Fitting a minibinder to cytochrome c oxidase subunit II

A phenylalanine sits in a loop of cytochrome c oxidase subunit II from Methylococcaceae, offering a broad, oily ring on a surface that also carries several charges. This protein is our target, and the starting design is an 81-residue minibinder. All the structures and effects described here are a model's predictions, unverified by measurement.

Target: MKGRLLIASLLALLLETNASYAETASAADVPVISIKASRFLYQPNKIVLKKGQTVVLEIESLDRLHGFAIPELGVRAEATPGQKIRLSITPTKTGSFMFYCDIFCGSGHEEMAGAIIVES

Starting binder: NPNEPEPGETPEEFAQKRERAGAIATNSIRLLKEMIAAGAIDLEEAREVLAYMIEVFERYGPDFQPYVDAMRALRKRVFGQ

The predicted pose of the binder on its target:
Amino acid sequence: MKGRLLIASLLALLLETNASYAETASAADVPVISIKASRFLYQPNKIVLKKGQTVVLEIESLDRLHGFAIPELGVRAEATPGQKIRLSITPTKTGSFMFYCDIFCGSGHEEMAGAIIVES
Amino acid sequence: NPNEPEPGETPEEFAQKRERAGAIATNSIRLLKEMIAAGAIDLEEAREVLAYMIEVFERYGPDFQPYVDAMRALRKRVFGQ
């Protein structure tokens, strides 16, 4: 029943017009950064954040299950096709922090990585 | 050679690279077992992926042997090889 949860979410969204009709509530001023994973890359593969800035990383696979790990920030997720995974992060130190696919996905696997650049 | 640092690679960079390789091996064995058990992967594809994983991780030396042993045990259990 792939559409069951999606249908319920759409109906709830349509019914949420009570407070300000036609106005979309900005649920957060938190930026959402969409990341697409496929063999053998992330798009984007470079993300620039400010220290203390909370963002939501929204990860989606375009082909198969991929890992998404940022060891230095203690973050890990698995992205499956057809499912968006959302991770809220607030970096607490500046630097360059690698993210990579920690699930073997073939001969180009070692190149499936990117960087979170955290500026002050 | 995954057992040796590349020219210009710091000891920290080399250690991190090997730590990432261990995580890849761990997660990949788990995922392959799950996909086989669920019927979510063609078995011939699973066999080829597993053979390639063994070929790759055999080059990582003695501290990776437990991963290679687990891969070979899976191969024998599922494919009799």

That phenylalanine is the target's Phe104. At the start, Tyr52, Met53, Val56 and Phe57 from the binder's second helix gather around it. From the first helix, Ile24 leans on it and Ser28 hydrogen-bonds to its backbone, while Asn27 and Arg30 reach the target's Asp102 and Glu78, respectively. Each mutant is made from the running best, the best binder so far.

Aspartate in place of Ile36: predicted binding improves greatly over the starting design. Neither side chain keeps a steady hold on the target from this spot in the first helix. Elsewhere, the binder's Val49 comes to rest on the target's Phe104, though that hardly explains so large a gain. This mutant becomes the running best.

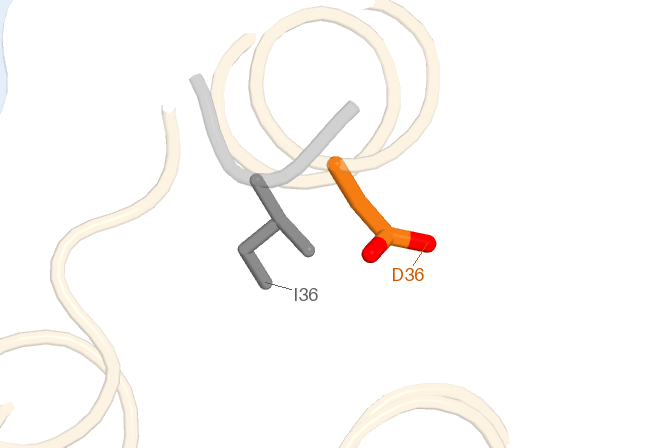
Aspartate in place of Ile36, with the old binder laid onto the new pose, the old side chain gray and the new one orange; target residues, blue in close-ups, are too distant to appear here. Each close-up shows one of several predicted models, with close polar atoms joined by dashes; the discussion ignores those that don't recur across predictions.

The mutation putting phenylalanine in place of Tyr52 compromises predicted affinity. Tyrosine lies against the target's Phe104 and Ser107. Phenylalanine, the same ring without the hydroxyl, keeps both and adds the target's Gly106, so the contacts do not account for the loss. The mutation is dropped.

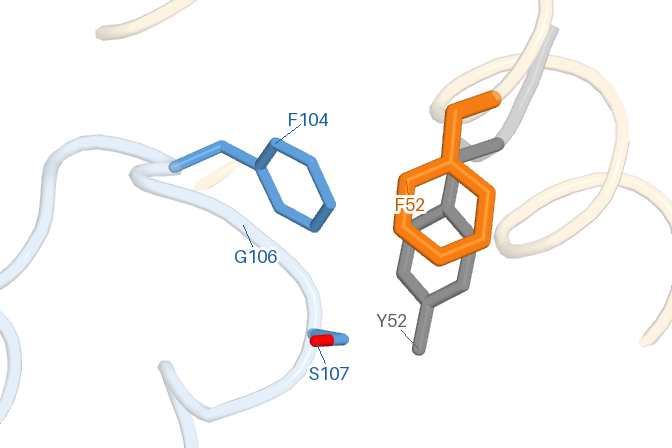
Phenylalanine in place of Tyr52, beside the target's Phe104, Gly106 and Ser107.

The mutant with arginine in place of Glu12 and phenylalanine in place of Val49, modelled with the target, is seemingly a stronger binder. Glu12 has no lasting partner, whereas the positive arginine forms a salt bridge from the first helix to the target's Glu72. Valine meets only the target's Phe104, while the larger ring also reaches its Arg64, Cys105 and Gly106. The pose shifts too, and the binder's Arg20 gains hydrogen bonds to the target's backbone at His109 and Glu110. Either mutation or both could be responsible, and both are carried forward.

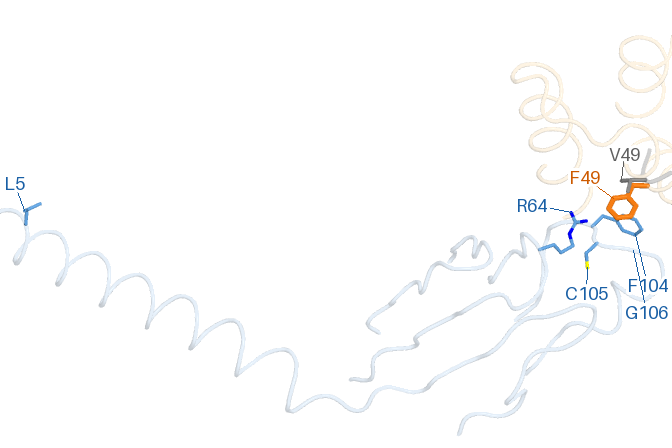
Phenylalanine in place of Val49, with the target's Arg64, Phe104, Cys105 and Gly106.

Tryptophan in place of Asn27: predicted binding deteriorates sharply versus the running best. This first-helix asparagine hydrogen-bonds to both the side chain and the backbone of the target's Asp102. With tryptophan, the binder cannot be placed reliably, probably because a bulky ring cannot reproduce that close polar fit. Asn27 stays.

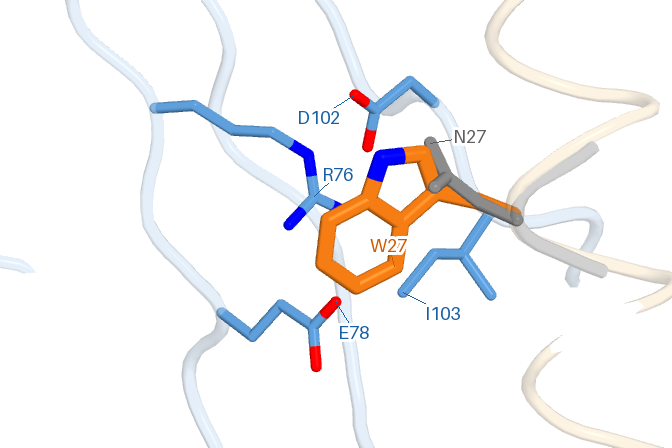
Tryptophan in place of Asn27, laid onto the earlier pose near the target's Arg76, Glu78, Asp102 and Ile103.

Putting leucine in place of Phe49 more or less spares predicted affinity. Leucine holds on to the target's Phe104 and Cys105 but gives up its Arg64 and Gly106, which suggests that the ring's extra reach is worth little. With no clear gain, the running best keeps Phe49.

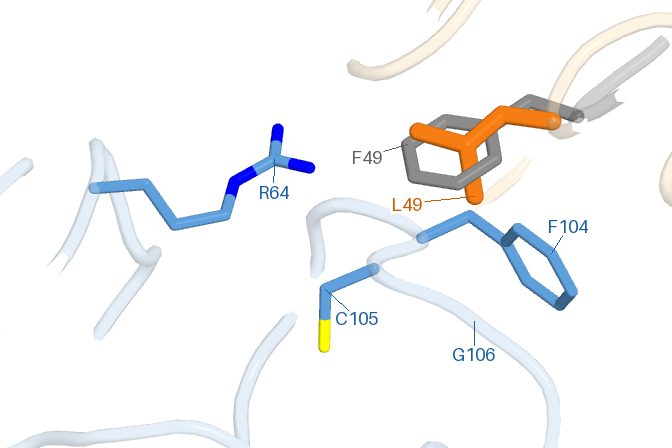
Leucine in place of Phe49, beside the target's Arg64, Phe104, Cys105 and Gly106.

The mutant with phenylalanine in place of Arg20 and asparagine in place of Met53 is, as modelled, a far weaker binder. Arg20 lies along the target's Tyr100 and Glu110 and donates hydrogen bonds to the nearby backbone, which phenylalanine cannot do. Met53 gives the target's Phe104 a nonpolar neighbour, a role for which asparagine seems poorly suited. No trustworthy pose emerges, and the blame cannot be divided. Both mutations are discarded.

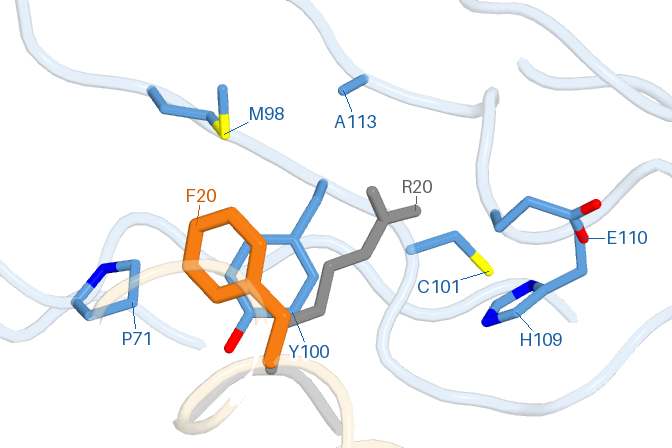
Phenylalanine in place of Arg20, among target residues including Met98, Tyr100, His109 and Glu110.

Valine in place of Tyr52: predicted binding improves over the running best. The smaller side chain lets go of the target's Ser107 but still meets its Phe104. Meanwhile the binder's Arg20 and Ile24 settle against the target's Met98 and Tyr100, respectively, as some other first-helix contacts lapse. Since phenylalanine did not help here earlier, the benefit may come from shedding the bulky ring and letting the helices sit differently. Val52 joins the running best.

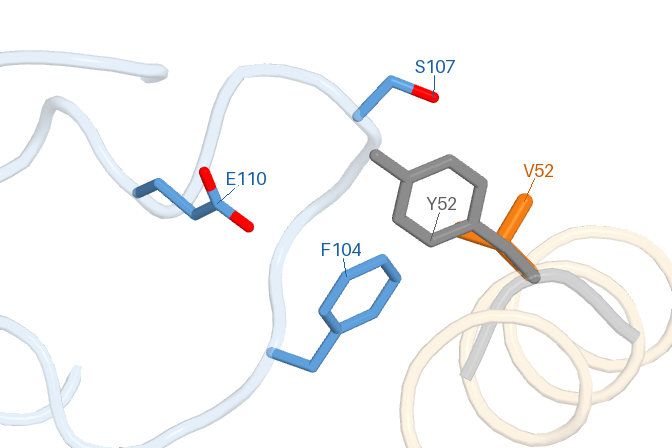
Valine in place of Tyr52, with the target's Phe104, Ser107 and Glu110.

The mutation to aspartate in place of Arg30 severely compromises predicted affinity. Arginine forms a salt bridge with the target's Glu78, despite lying near the like charge of the target's Arg76. Aspartate, short and negative, engages neither, and the bridge from the binder's Arg12 to the target's Glu72 disappears as well. Arg30 is retained.

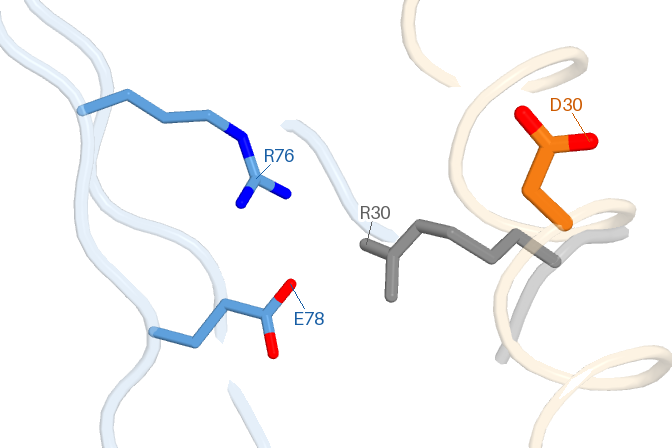
Aspartate in place of Arg30, near the target's Arg76 and Glu78.

The mutant with methionine in place of Arg30, modelled in the complex, also appears a much weaker binder. Methionine is long and neutral, yet finds no stable partner, and the bridges to the target's Glu78 and Glu72 are again lost. The trouble with both replacements is therefore likely to be the missing positive charge. The running best is unchanged.

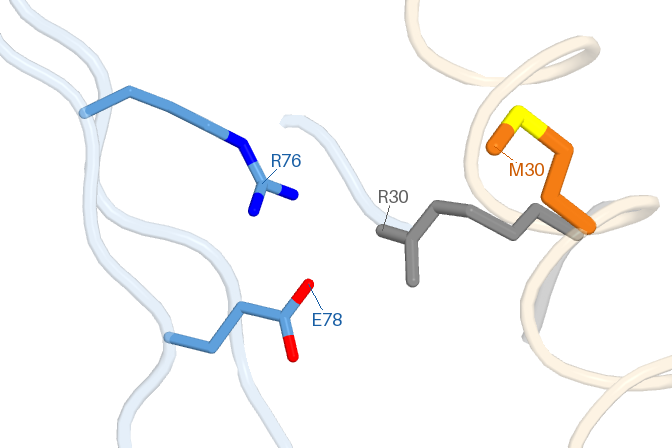
Methionine in place of Arg30, near the target's Arg76 and Glu78.

Aspartate in place of Glu45: computed binding falls far below that of the running best. From the second helix, glutamate makes a salt bridge with the target's Arg64. Aspartate has the same charge but is a carbon shorter, and the bridge is gone, apparently for lack of reach. Glu45 stays.

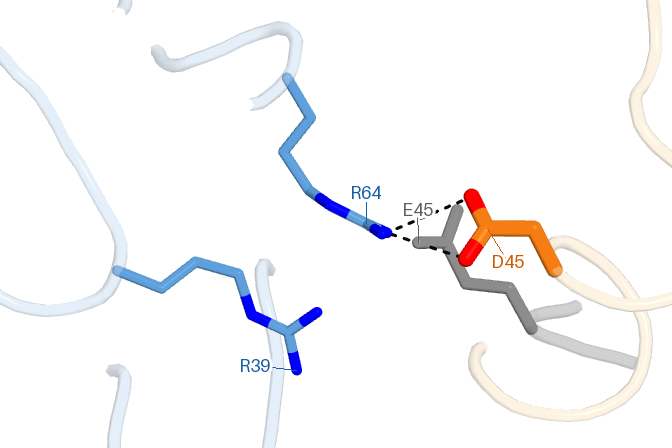
Aspartate in place of Glu45, with the target's Arg39 and Arg64.

Together, valine in place of Arg20 and tryptophan in place of Arg30 badly compromise predicted affinity. In the running best, Arg20 rests on the target's Met98 and Tyr100, and Arg30 pairs with its Glu78. The mutant has no dependable pose to inspect. Losing Arg30 may be explanation enough, so the effect of valine is unknown. Neither mutation is kept.

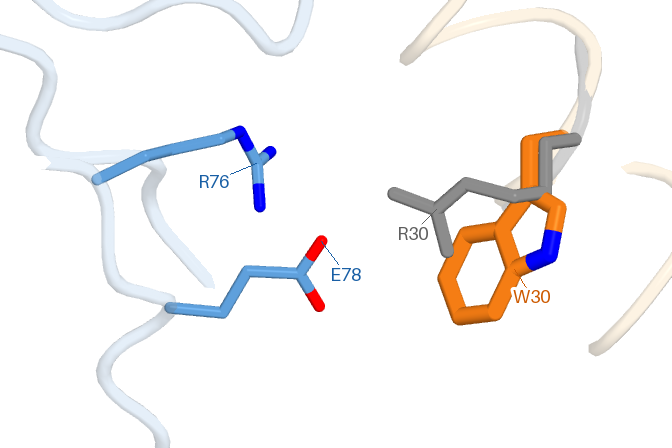
Tryptophan in place of Arg30, laid onto the earlier pose beside the target's Arg76 and Glu78.

The mutant with leucine in place of Phe49, now modelled alongside Val52, is seemingly little different as a binder. Leucine again touches the target's Phe104 and Cys105 while missing its Gly106. The swap is thus tolerated with either tyrosine or valine at binder position 52, and Phe49 remains.

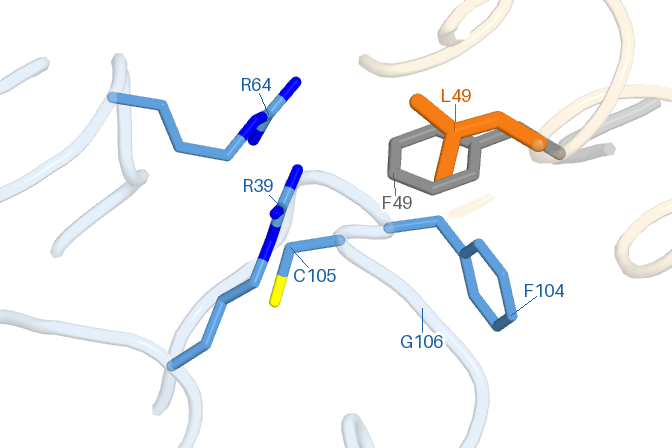
Leucine in place of Phe49, with the target's Arg39, Arg64, Phe104, Cys105 and Gly106.

Glutamine in place of Glu45: predicted binding deteriorates steeply versus the running best. Glutamine has the length of glutamate without the charge, and forms no lasting contact with the target's Arg64. The binder's Phe49 also slips off the target's Phe104 and Gly106 and onto that arginine. Taken with the aspartate mutant, this suggests that both length and charge matter, and Glu45 is kept.

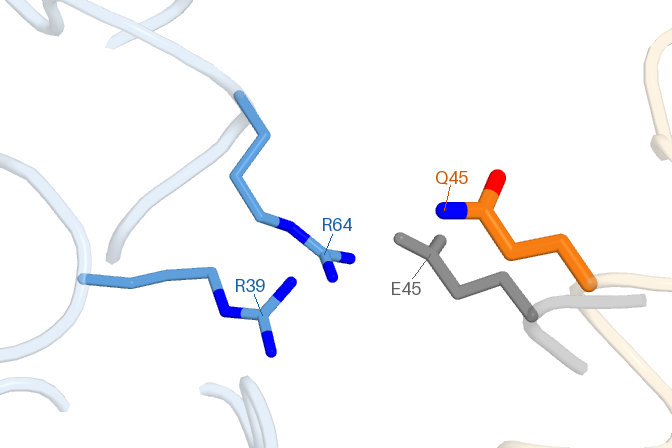
Glutamine in place of Glu45, with the target's Arg39 and Arg64.

The mutation to asparagine in place of Phe49 leaves expected affinity roughly intact. Of the ring's target partners, Phe104, Cys105 and Gly106, asparagine retains only Phe104. That even a small polar residue will do suggests that this position needs no large oily surface. The running best stays as it is.

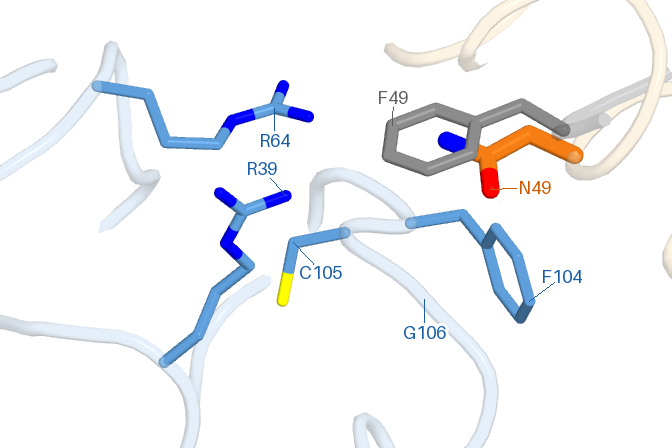
Asparagine in place of Phe49, near target residues including Phe104, Cys105 and Gly106.

The mutant with lysine in place of Ile24, modelled with the target, looks a far weaker binder. Isoleucine nestles among the target's Tyr100, Asp102, Phe104 and His109. Lysine loses Tyr100 and His109 while picking up the target's Ile103, and its charge is probably unwelcome in so aromatic a niche. A new salt bridge from the binder's Arg20 to the target's Glu111 does not compensate, so Ile24 stays.

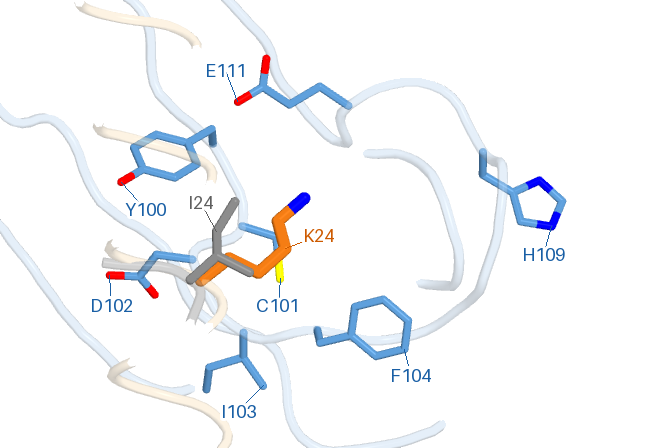
Lysine in place of Ile24, among target residues including Tyr100, Asp102, Ile103, Phe104 and His109.

Alanine in place of Met53: predicted binding deteriorates greatly versus the running best. Alanine still touches the target's Phe104, and the binder's Val56 and Phe57 join it there, but the bridge from the binder's Arg12 to the target's Glu72 is lost. A lone methyl group may fill the space too poorly to hold the binder in its former position. The mutation is set aside.

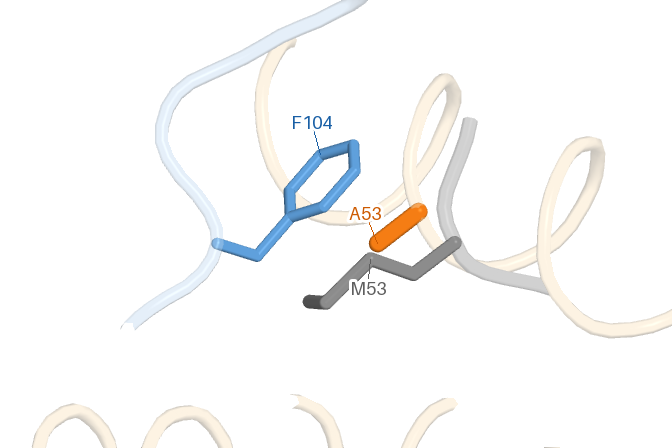
Alanine in place of Met53, against the target's Phe104.

The best design overall carries arginine in place of Glu12, aspartate in place of Ile36, phenylalanine in place of Val49 and valine in place of Tyr52. It is predicted to bind far better than the start, and its interface is modelled with confidence.

Final binder: NPNEPEPGETPREFAQKRERAGAIATNSIRLLKEMDAAGAIDLEEAREFLAVMIEVFERYGPDFQPYVDAMRALRKRVFGQ

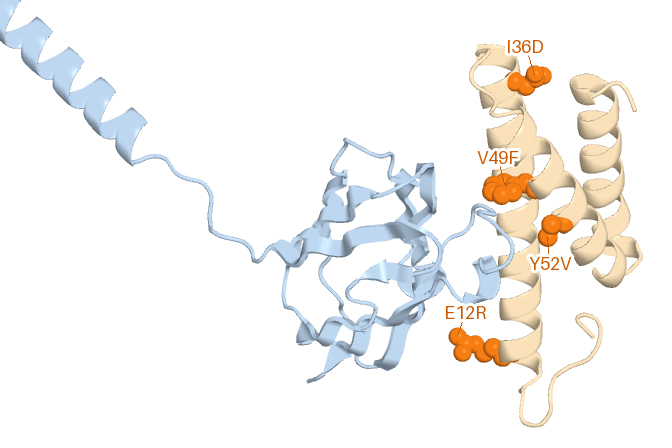
The whole final complex, with the target pale blue, the binder pale orange and the side chains that differ from the start as orange spheres.

For this target, the predictions favor a nonpolar cradle around its Phe104, built from the binder's branched Ile24, long Met53 and compact Val52. Binder position 49 is forgiving, with phenylalanine, leucine and asparagine faring about equally. Away from the contact surface, aspartate is strongly favored over isoleucine at binder position 36, for reasons that remain unclear.

Around the cradle, the predictions favor well-matched polar partners: a small amide at position 27 for the target's Asp102, arginine at 30 for its Glu78, and glutamate at 45 for its Arg64. The binder's Arg12 and Arg20 also engage the target, though neither is tested alone. The changes to avoid in the binder are lysine at 24, great bulk at 27, loss of the positive charge at 30, a shorter or neutral residue at 45, an aromatic ring at 52 and a cut-down side chain at 53.